# One Edit at a Time: a Minibinder Against a Methanobrevibacter Restriction Endonuclease Subunit S

The target is restriction endonuclease subunit S from Methanobrevibacter.

Target sequence: MIKIQIKKLSEISEIYTGVRLNRLKDHNTSLKKVIKKISSEDILEYDYSIESVSNSINDKFISRKNDIIISLLDPGAICKLESEGLIIPMQFAIIRLHENYDADFIINLLKSDLFERELVKLTEGTGIRIIKSSYLKELKLPIPDFEKQQKTGELLSLIEKKIVLNTKIIELEKQAKKAILNKTLGGN

Starting binder, a 67-residue minibinder: MIKIEFRFRARPNDDGTIDTEPIVKKIEVDGREVPPIPPRPGESVEALEARAIRRARRALRRLRRRR

Here is the predicted structure of the unmutated complex.
């Protein structure tokens, strides 16, 4: 028998709004990594920059492995970070899981229709899909025990990676068709 | 002022290993674009980042010498 408990996201993680970069001191700076954009289609894809930023950024706004980042301006854009040392700006929320919660499981749950349904309830009637981090804290999720999370998360992660690979193959085949036609017609 | 933009992708292989696909999208020095660099075979993300920073710093020195 699988036991599933309904838990708030705030009960399983620390949740922070990212840092406001334009309030940072500009006297003592160095080159640091900053998240710029996360994908709505690939939870493992993101854009970042290396640029001059203040050395005084609080450590809580700097990524740790397995942090989940969600766009507050486009909640369909969710990313799991594989690396440390990325500064997370204020248009994102950081979901930093507590012990005994599996990031691969949780991010796939957050990408699911269940999450979208819960988000609609929280933003009911606005027409604009901009969310506050306080809404994330109240989000209710069905959570199985940690062992089940790990097994399911591993499987879902492999499936997600295969989906991304197959999508790339489809894109390459489309490019190949275009190239063959162009070569036949002398398009150079 | 130096700003280097990257795209990071983590790709699984069929054998359970994970490839990294870092791409330098844009190098900007004092508001001017500098051509990005491709990764080398087997190059780590850290090595690519270091090469991009060196390219950006070299370009910055050239631009500021002309002032």
């Amino acid at each position: 028998m699988i036991k599933i408990q309904i838990k708030k996201l705030s009960e399983i993680s620390e949740i922070y709004t990212g840092v406001r970069l334009n309030r940072l001191k500009d006297h003592n700076t160095s080159l640091k990594k900053v998240i710029k954009k996360i994908s709505s289609e690939d939870i493992l894809e993101y854009d970042y920059s290396i640029e001059s930023v203040s050395n005084s950024i609080n450590d809580k706004f700097i990524s740790r492995k397995n942090d989940i980042i969600i766009s507050l301006l486009d909640p369909g854009a969710i990313c799991k970070l594989e690396s440390e040392g990325l500064i997370i700006p204020m248009q994102f929320a950081i979901i930093r899981l507590h012990e005994n919660y599996d990031a691969d499981f949780i991010i796939n749950l957050l990408k699911s229709d269940l999450f979208e349904r819960e988000l609609v309830k929280l933003t009911e009637g606005t027409g604009i899909r901009i969310i506050k981090s306080s809404y994330l804290k109240e989000l209710k999720l069905p959570i199985p025990d940690f062992e089940k999370q790990q097994k399911t998360g591993e499987l879902l992660s492999l499936i997600e990676k295969k989906i991304v690979l197959n999508t790339k193959i489809i894109e390459l085949e489309k490019q190949a068709k275009k190239a063959i036609l162009n070569k036949t017609l002398g398009g150079n | 002022m130096i700003k280097i933009e990257f795209r990071f992708r983590a790709r699984p292989n069929d054998d359970g290993t994970i490839d990294t696909e870092p791409i330098v999208k844009k190098i900007e020095v004092d508001g001017r674009e500098v051509p990005p660099i491709p990764p080398r075979p087997g190059e780590s993300v850290e090595a690519l980042e270091a090469r991009a920073i060196r390219r950006a710093r070299r370009a910055l020195r050239r631009l500021r010498r002309r002032r």

Every structure here is modelled, and every verdict on binding is a prediction drawn from the modelled interface, not a measurement.

## 1. F8E

This variant replaces F8, in the binder's first strand, with glutamate. Predicted affinity is far lower than for the baseline, which here is the starting design. F8 pairs backbone to backbone with the target's Y46 and rests its ring against Y46 and Y48. E8 keeps the pairing and adds a hydrogen bond to Y46, but loses Y48. Nearby, the binder's R9 loses its salt bridge with the target's E45, and A10 loses L44. A likely reason is charge: E8 brings a negative group to a stretch of target that already holds E45 and D47. The starting design remains the baseline.

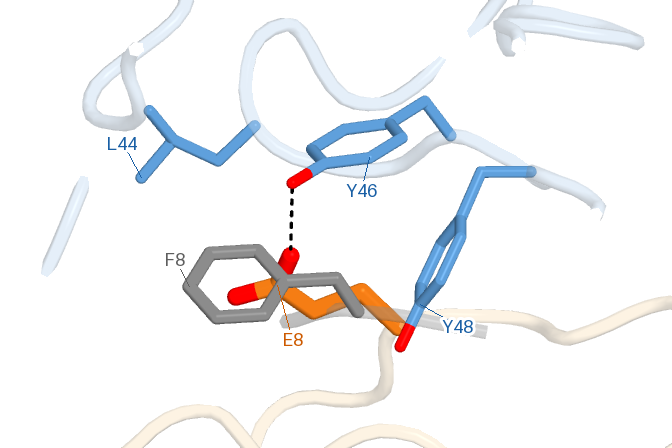
Close-up of F8E, with the old side chain in gray, the new one in orange and the target's L44, Y46 and Y48 in blue. Here and below, any dashes link polar atoms that lie close in one sampled model; only those that persist from model to model count as bonds in the text.

## 2. F6W

Here F6, two residues earlier in the same binder strand, becomes tryptophan. The result is a much lower predicted affinity. In the baseline, F6 pairs through its backbone with the target's Y48, and its ring lies against Y48 and I50. The model finds no reliable placement for the tryptophan variant, so there are no new contacts to compare. Tryptophan is larger than phenylalanine, and the space beside Y48 and I50 may not admit the extra bulk. F6 stays.

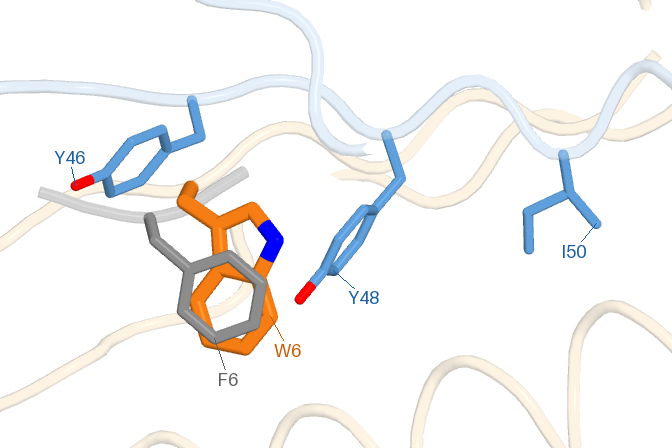
Close-up of F6W with the target's Y46, Y48 and I50.

## 3. E49Y

The replacement is tyrosine for E49, on the binder's helix. Predicted affinity drops by a large margin. E49 does several jobs in the baseline: it forms a salt bridge with the target's K33, hydrogen-bonds to Y48, and sits against Y48 and I50. The variant has no dependable modelled pose, so what Y49 would touch is unknown. What is certain is that tyrosine carries no negative charge to offer K33, and that loss probably matters. E49 is kept.

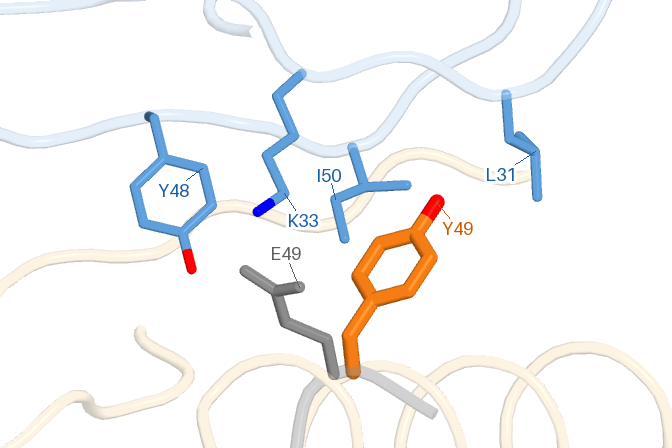
Close-up of E49Y, laid onto the earlier design's pose, with the target's L31, K33, Y48 and I50.

## 4. F8Q

This variant returns to F8 and puts glutamine there. Predicted affinity is higher than the baseline's. The binder shifts in its modelled pose. Q8 gives up the ring contacts with the target's Y46 and Y48; its side chain now hydrogen-bonds to the backbone of Y46, its own backbone bonds to D47, and it touches L44. The binder's I18 gains contact with L165, while R7 loses its salt bridge with E45. Glutamine is polar like glutamate but uncharged, which plausibly suits a place next to acidic residues better. F8Q is carried forward, and the design containing it is the new baseline.

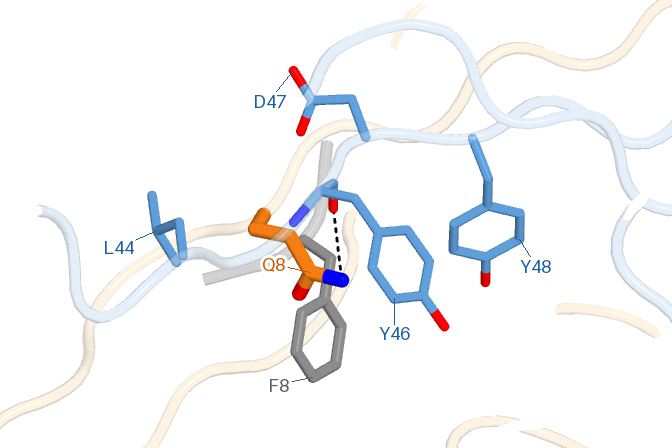
Close-up of F8Q, with the old binder laid onto the new pose and the target's L44, Y46, D47 and Y48.

## 5. F6I

Now F6 is replaced with isoleucine. Predicted affinity is lower. The contacts hardly show why: I6 still pairs with the backbone of the target's Y48 and still lies against Y48 and I50, and the binder's R7 even gains a salt bridge with D47. What has gone is the aromatic ring, and the flat face it offered Y48 may be worth more than the contact list suggests. The baseline keeps F6.

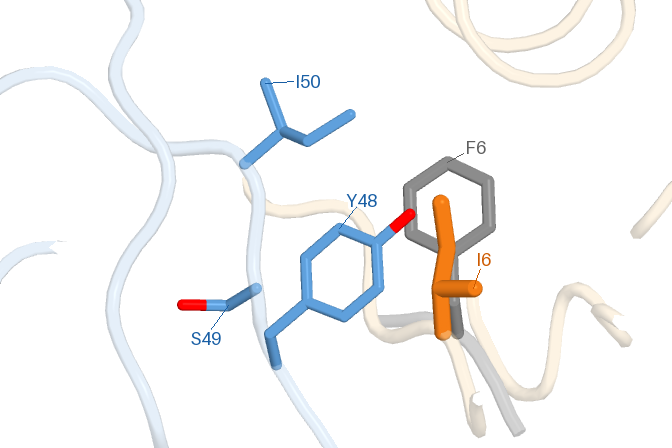
Close-up of F6I with the target's Y48, S49 and I50.

## 6. I18T

I18, in the binder's second strand, becomes threonine. The variant has a lower predicted affinity than the baseline. I18 lies against the target's I43, L165 and K168; T18 has only a marginal contact with E82. The pose moves as well: the binder's R7 regains its salt bridge with E45, but I2 loses its backbone hydrogen bonding with S52. Threonine is smaller and more polar than isoleucine, so it is probably a poorer partner for I43 and L165. I18 remains.

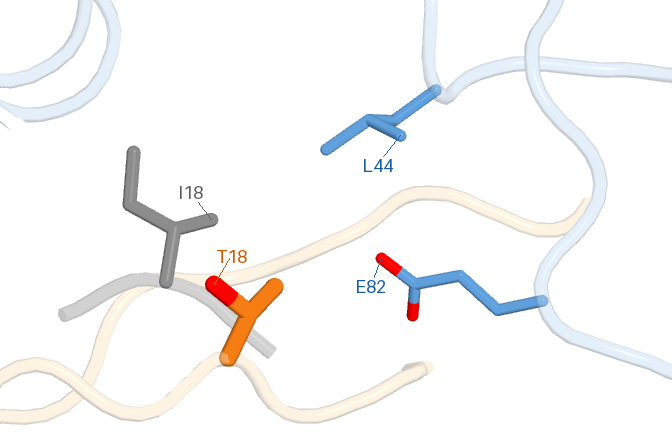
Close-up of I18T, with the old binder laid onto the new pose and the target's L44 and E82.

## 7. E5Y and E49W

Two replacements come together: E5, in the first strand, becomes tyrosine, and E49, on the helix, becomes tryptophan. Predicted affinity is far lower. In the baseline, E5 only grazes the target's Y48 and S49, whereas E49 holds the salt bridge with K33 and the hydrogen bond to Y48. The model cannot place this variant with confidence. Losing the negative charge opposite K33 is a reasonable suspect, as it was with E49Y, but the pair does not reveal how much E5Y contributes. Neither replacement is kept.

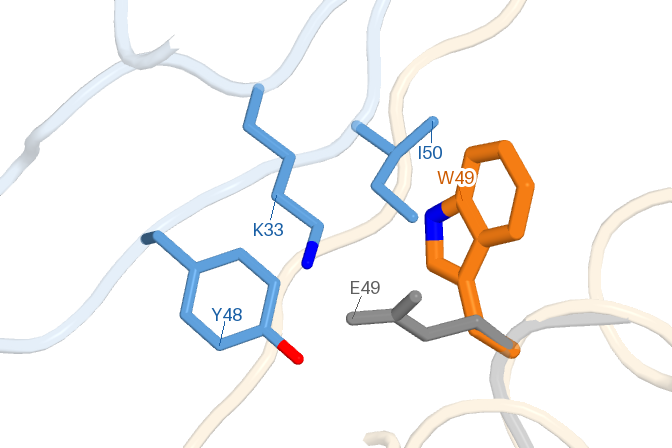
Close-up of E49W, laid onto the earlier design's pose, with the target's K33, Y48 and I50.

## 8. R57F

R57, further along the binder's helix, is changed to phenylalanine. The predicted affinity is much lower, although the contacts look improved. R57 has only slight contact with the target's L31, while F57 lies firmly against it. The binder's R7 gains a salt bridge with D47, and Q8 gains backbone pairing with Y46. The one listed loss is part of I2's backbone hydrogen bonding with S52. These contacts do not account for so large a drop. R57 stays in the baseline.

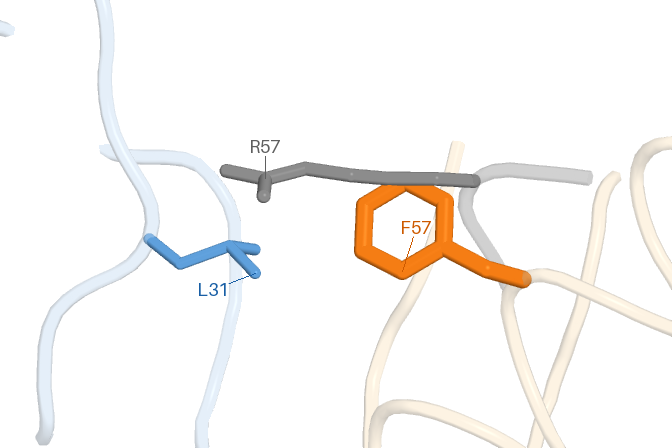
Close-up of R57F with the target's L31.

## 9. I4P

Proline takes the place of I4, in the middle of the binder's first strand. Predicted affinity falls far below the baseline's. I4 contributes a backbone-to-backbone hydrogen bond with the target's I50, one of the links that join the two strands. No trustworthy pose emerges for the variant. Proline's backbone nitrogen has no hydrogen to give, and its ring disfavors strand structure, so this is probably a bad place for it. I4 is retained.

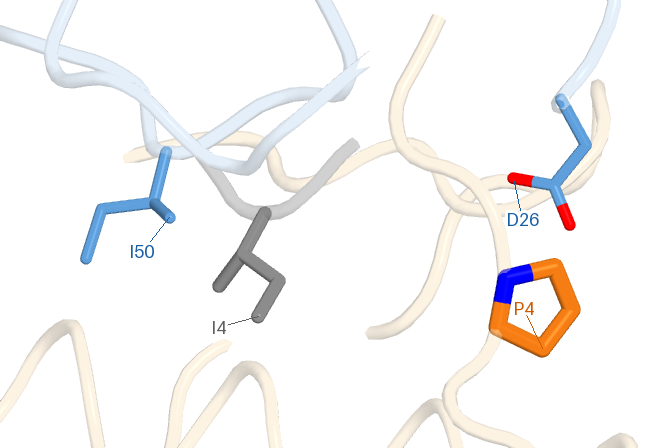
Close-up of I4P, laid onto the earlier design's pose, with the target's D26 and I50.

## 10. I4Y

The same residue, I4, is now replaced with tyrosine. Again the predicted affinity is much lower. Tyrosine can pair through its backbone as isoleucine does, so the proline explanation does not carry over. The model gives no reliable pose, leaving the fate of the bond with the target's I50 unknown. Tyrosine is much larger and more polar than isoleucine, and either property could be the problem. The baseline is unchanged.

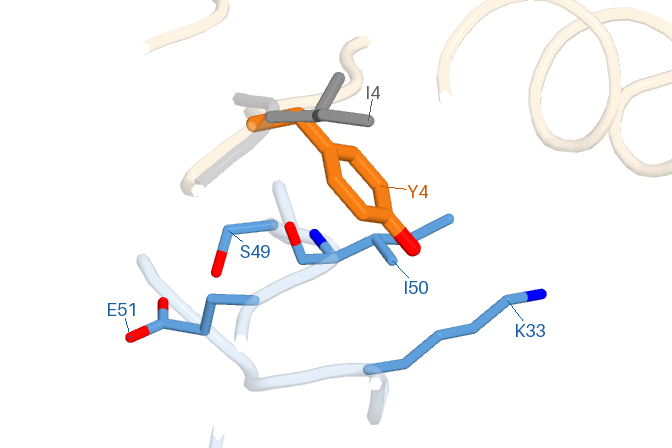
Close-up of I4Y, laid onto the earlier design's pose, with the target's K33, S49, I50 and E51.

## 11. T17V

T17, in the binder's second strand, becomes valine. Predicted affinity is lower than the baseline's. Neither T17 nor V17 has a lasting contact with the target, so any effect must be indirect. Elsewhere, the binder's R7 gains a salt bridge with E45, while I2 loses its backbone hydrogen bonding with the target's S52. That is a mixed exchange, and the contacts do not settle the cause. T17 stays.

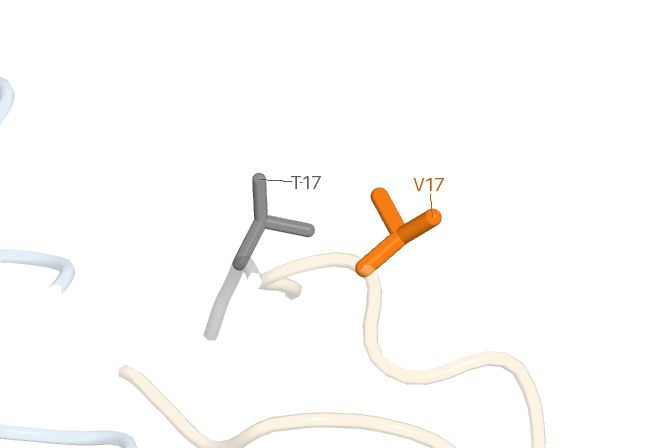
Close-up of T17V, with the old binder laid onto the new pose; no target residue is close enough to be drawn.

## 12. I18S

I18 is replaced once more, this time with serine. The drop in predicted affinity is large. The contacts that I18 makes with the target's I43, L165 and K168 all vanish, and S18 finds no steady substitute. The pose shifts, R7 gains E45 and D47, and the binder's I2 loses both L31 and its hydrogen bonding with S52. Serine is small and polar, so it probably cannot fill the greasy role of isoleucine. I18 is kept.

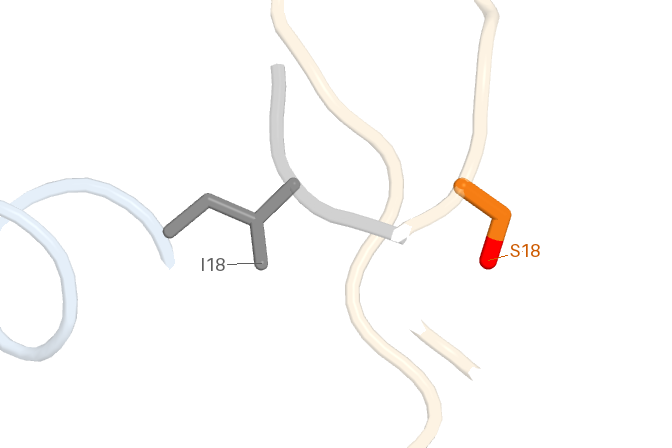
Close-up of I18S, with the old binder laid onto the new pose; no target residue is close enough to be drawn.

## 13. I2K

Near the start of the first strand, I2 becomes lysine. Predicted affinity is far lower. In the baseline, I2 rests against the target's L31 and hydrogen-bonds through its backbone with S52. The variant has no pose worth reading in detail. Lysine's charge is a poor match for greasy L31, and the target's K33 and K36 make this a region where more positive charge is likely to be unwelcome. I2 remains.

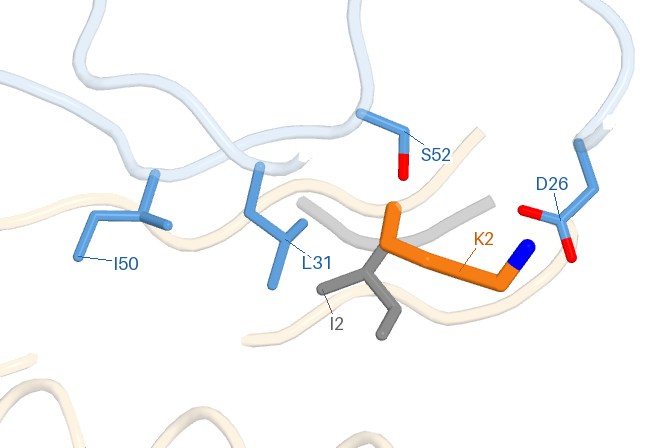
Close-up of I2K, laid onto the earlier design's pose, with the target's D26, L31, I50 and S52.

## 14. T20L and A50R

This variant combines leucine at T20, in the second strand, with arginine at A50, on the helix. Predicted affinity is essentially unchanged. T20 touches the target's I43 and L44, but L20 keeps only a faint contact with L44. Neither A50 nor R50 meets the target steadily. The binder's Q8 gains pairing with Y46, and P12 gains contact with K168, which may offset the loss. The two effects cannot be separated, and neither replacement is carried forward.

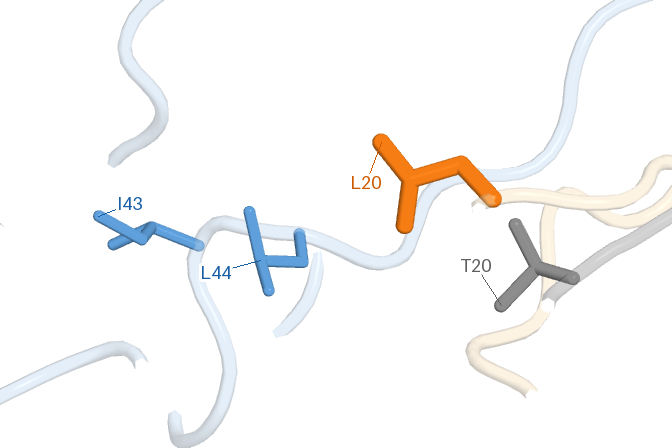
Close-up of T20L with the target's I43 and L44.

## 15. F6I and I18Y

Isoleucine at F6 is now joined by tyrosine at I18. The pair has a lower predicted affinity than the baseline. I6 keeps its backbone pairing and contact with the target's Y48 but loses I50. Y18 holds on to I43 and loses L165 and K168. The binder's R7 gains a salt bridge with D47, and Q8 pairs with Y46, yet these gains do not rescue the variant. F6I also did worse alone, so the loss of the ring may contribute; the share due to I18Y is unknown. Both original residues stay.

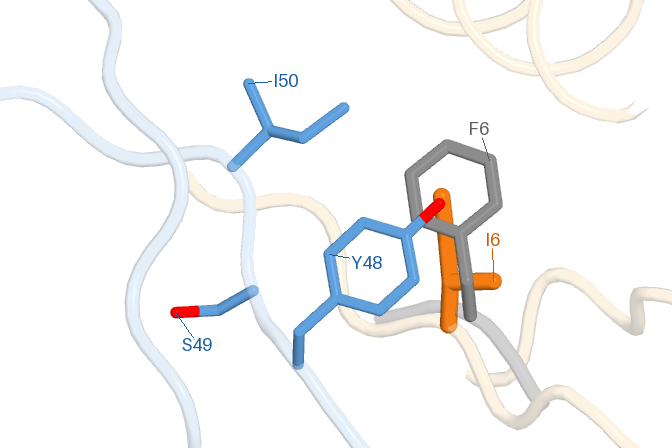
Close-up of F6I from the double variant with the target's Y48, S49 and I50.

## 16. T20F

T20 alone is replaced, with phenylalanine. Predicted affinity is lower. T20's contacts with the target's I43 and L44 disappear, and F20 makes no steady ones in their place. Phenylalanine is much bulkier than threonine, and the larger side chain may simply not fit against this patch. The baseline keeps T20.

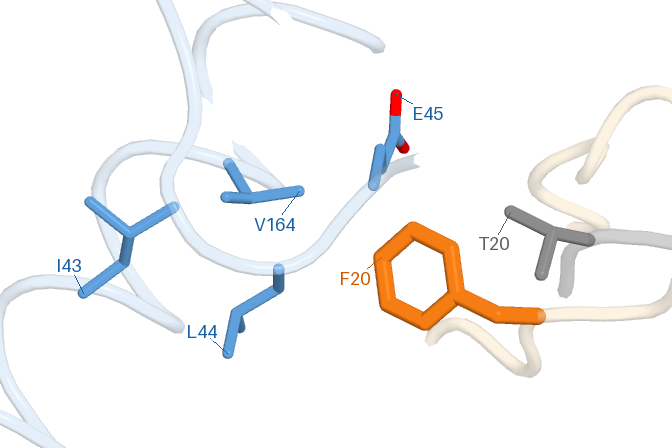
Close-up of T20F with the target's I43, L44, E45 and V164.

## 17. A10L and R66A

Two replacements are made together: leucine for A10, late in the first strand, and alanine for R66, near the end of the helix. Predicted affinity is higher than the baseline's. A10 only brushes the target's L44 and K168. L10 reaches K161 and V164 on a target helix, and its backbone hydrogen-bonds to E45 and K168. The binder's Q8 gains pairing with Y46, and R7 a salt bridge with D47, while I2 loses its hydrogen bonding with S52. R66 and A66 have no steady target contact. Leucine's larger greasy side chain is the likelier source of the gain, but no variant tests it alone. Both replacements are carried forward into the new baseline.

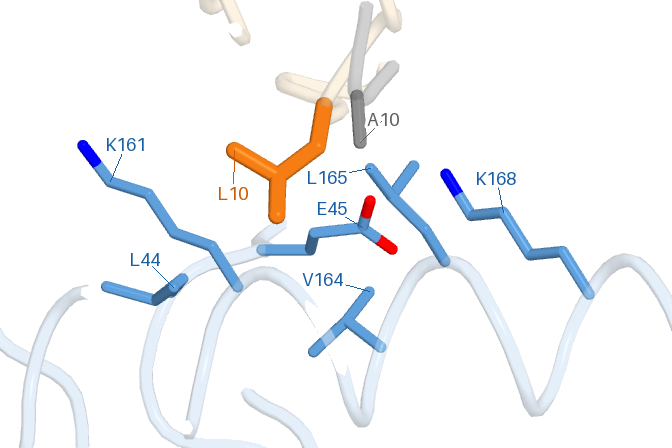
Close-up of A10L, with the old binder laid onto the new pose and the target's L44, E45, K161, V164, L165 and K168.

## 18. E5K and F6Y

Neighbors in the first strand change together: E5 to lysine and F6 to tyrosine. Predicted affinity is far lower. In the baseline, E5 makes slight contact with the target's Y48 and S49, and F6 has its pairing with Y48 and its ring against Y48 and I50. The model offers no dependable pose for the variant. K5 reverses a charge near a target surface that includes K33 and K36, and Y6 adds a polar group where a plain ring sat; either could be to blame. Neither is kept.

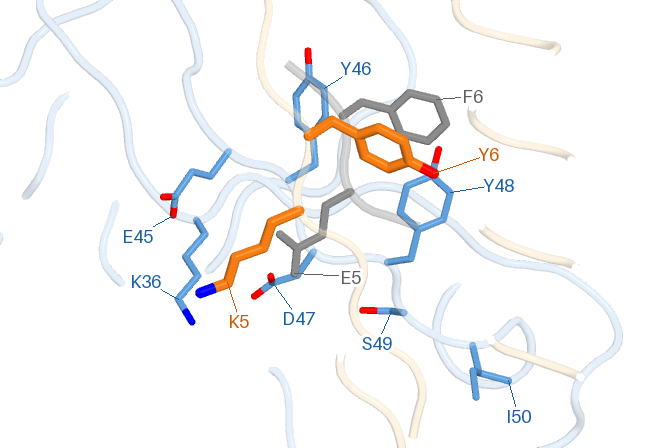
Close-up of F6Y and E5K with the target's K36, E45, Y46, D47, Y48, S49 and I50.

## The best design overall

The best design carries F8Q, A10L and R66A, and its predicted affinity is far higher than the starting design's.

Final binder: MIKIEFRQRLRPNDDGTIDTEPIVKKIEVDGREVPPIPPRPGESVEALEARAIRRARRALRRLRRAR

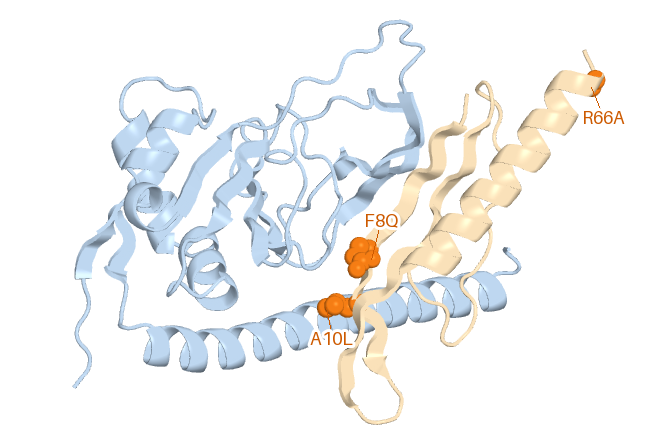
The whole final complex, with the target in pale blue, the binder in pale orange and the side chains that differ from the start as orange spheres.

## What this target wants from a binder

The predictions favor a first strand that pairs with the target's strand from Y46 to I50. I2 and I4 are best left as isoleucine: lysine at I2, and proline or tyrosine at I4, all cost a great deal. Position 6 favors phenylalanine. Isoleucine is worse, tryptophan much worse, and tyrosine failed only in company with E5K, so its own effect is uncertain.

Position 8 favors a neutral polar side chain. Glutamine beats phenylalanine, while glutamate is heavily penalized, probably because the target's E45 and D47 are close by. Position 10 appears to favor a larger greasy residue that can reach K161 and V164, though A10L was tried only alongside R66A.

In the second strand, I18 should stay greasy: threonine is worse and serine worse still, while tyrosine was tested only with F6I. At T20, phenylalanine is unfavorable, and leucine, tried with A50R, brings no gain. On the helix, E49 should keep its negative charge facing K33; both aromatic replacements fare badly, although one came with E5Y.

Two cautions remain. T17V and R57F lower predicted affinity for reasons the contacts do not explain, so a residue with little target contact is not automatically free to change. Nor does a gained contact guarantee a better design: R57F gains several and still falls far behind.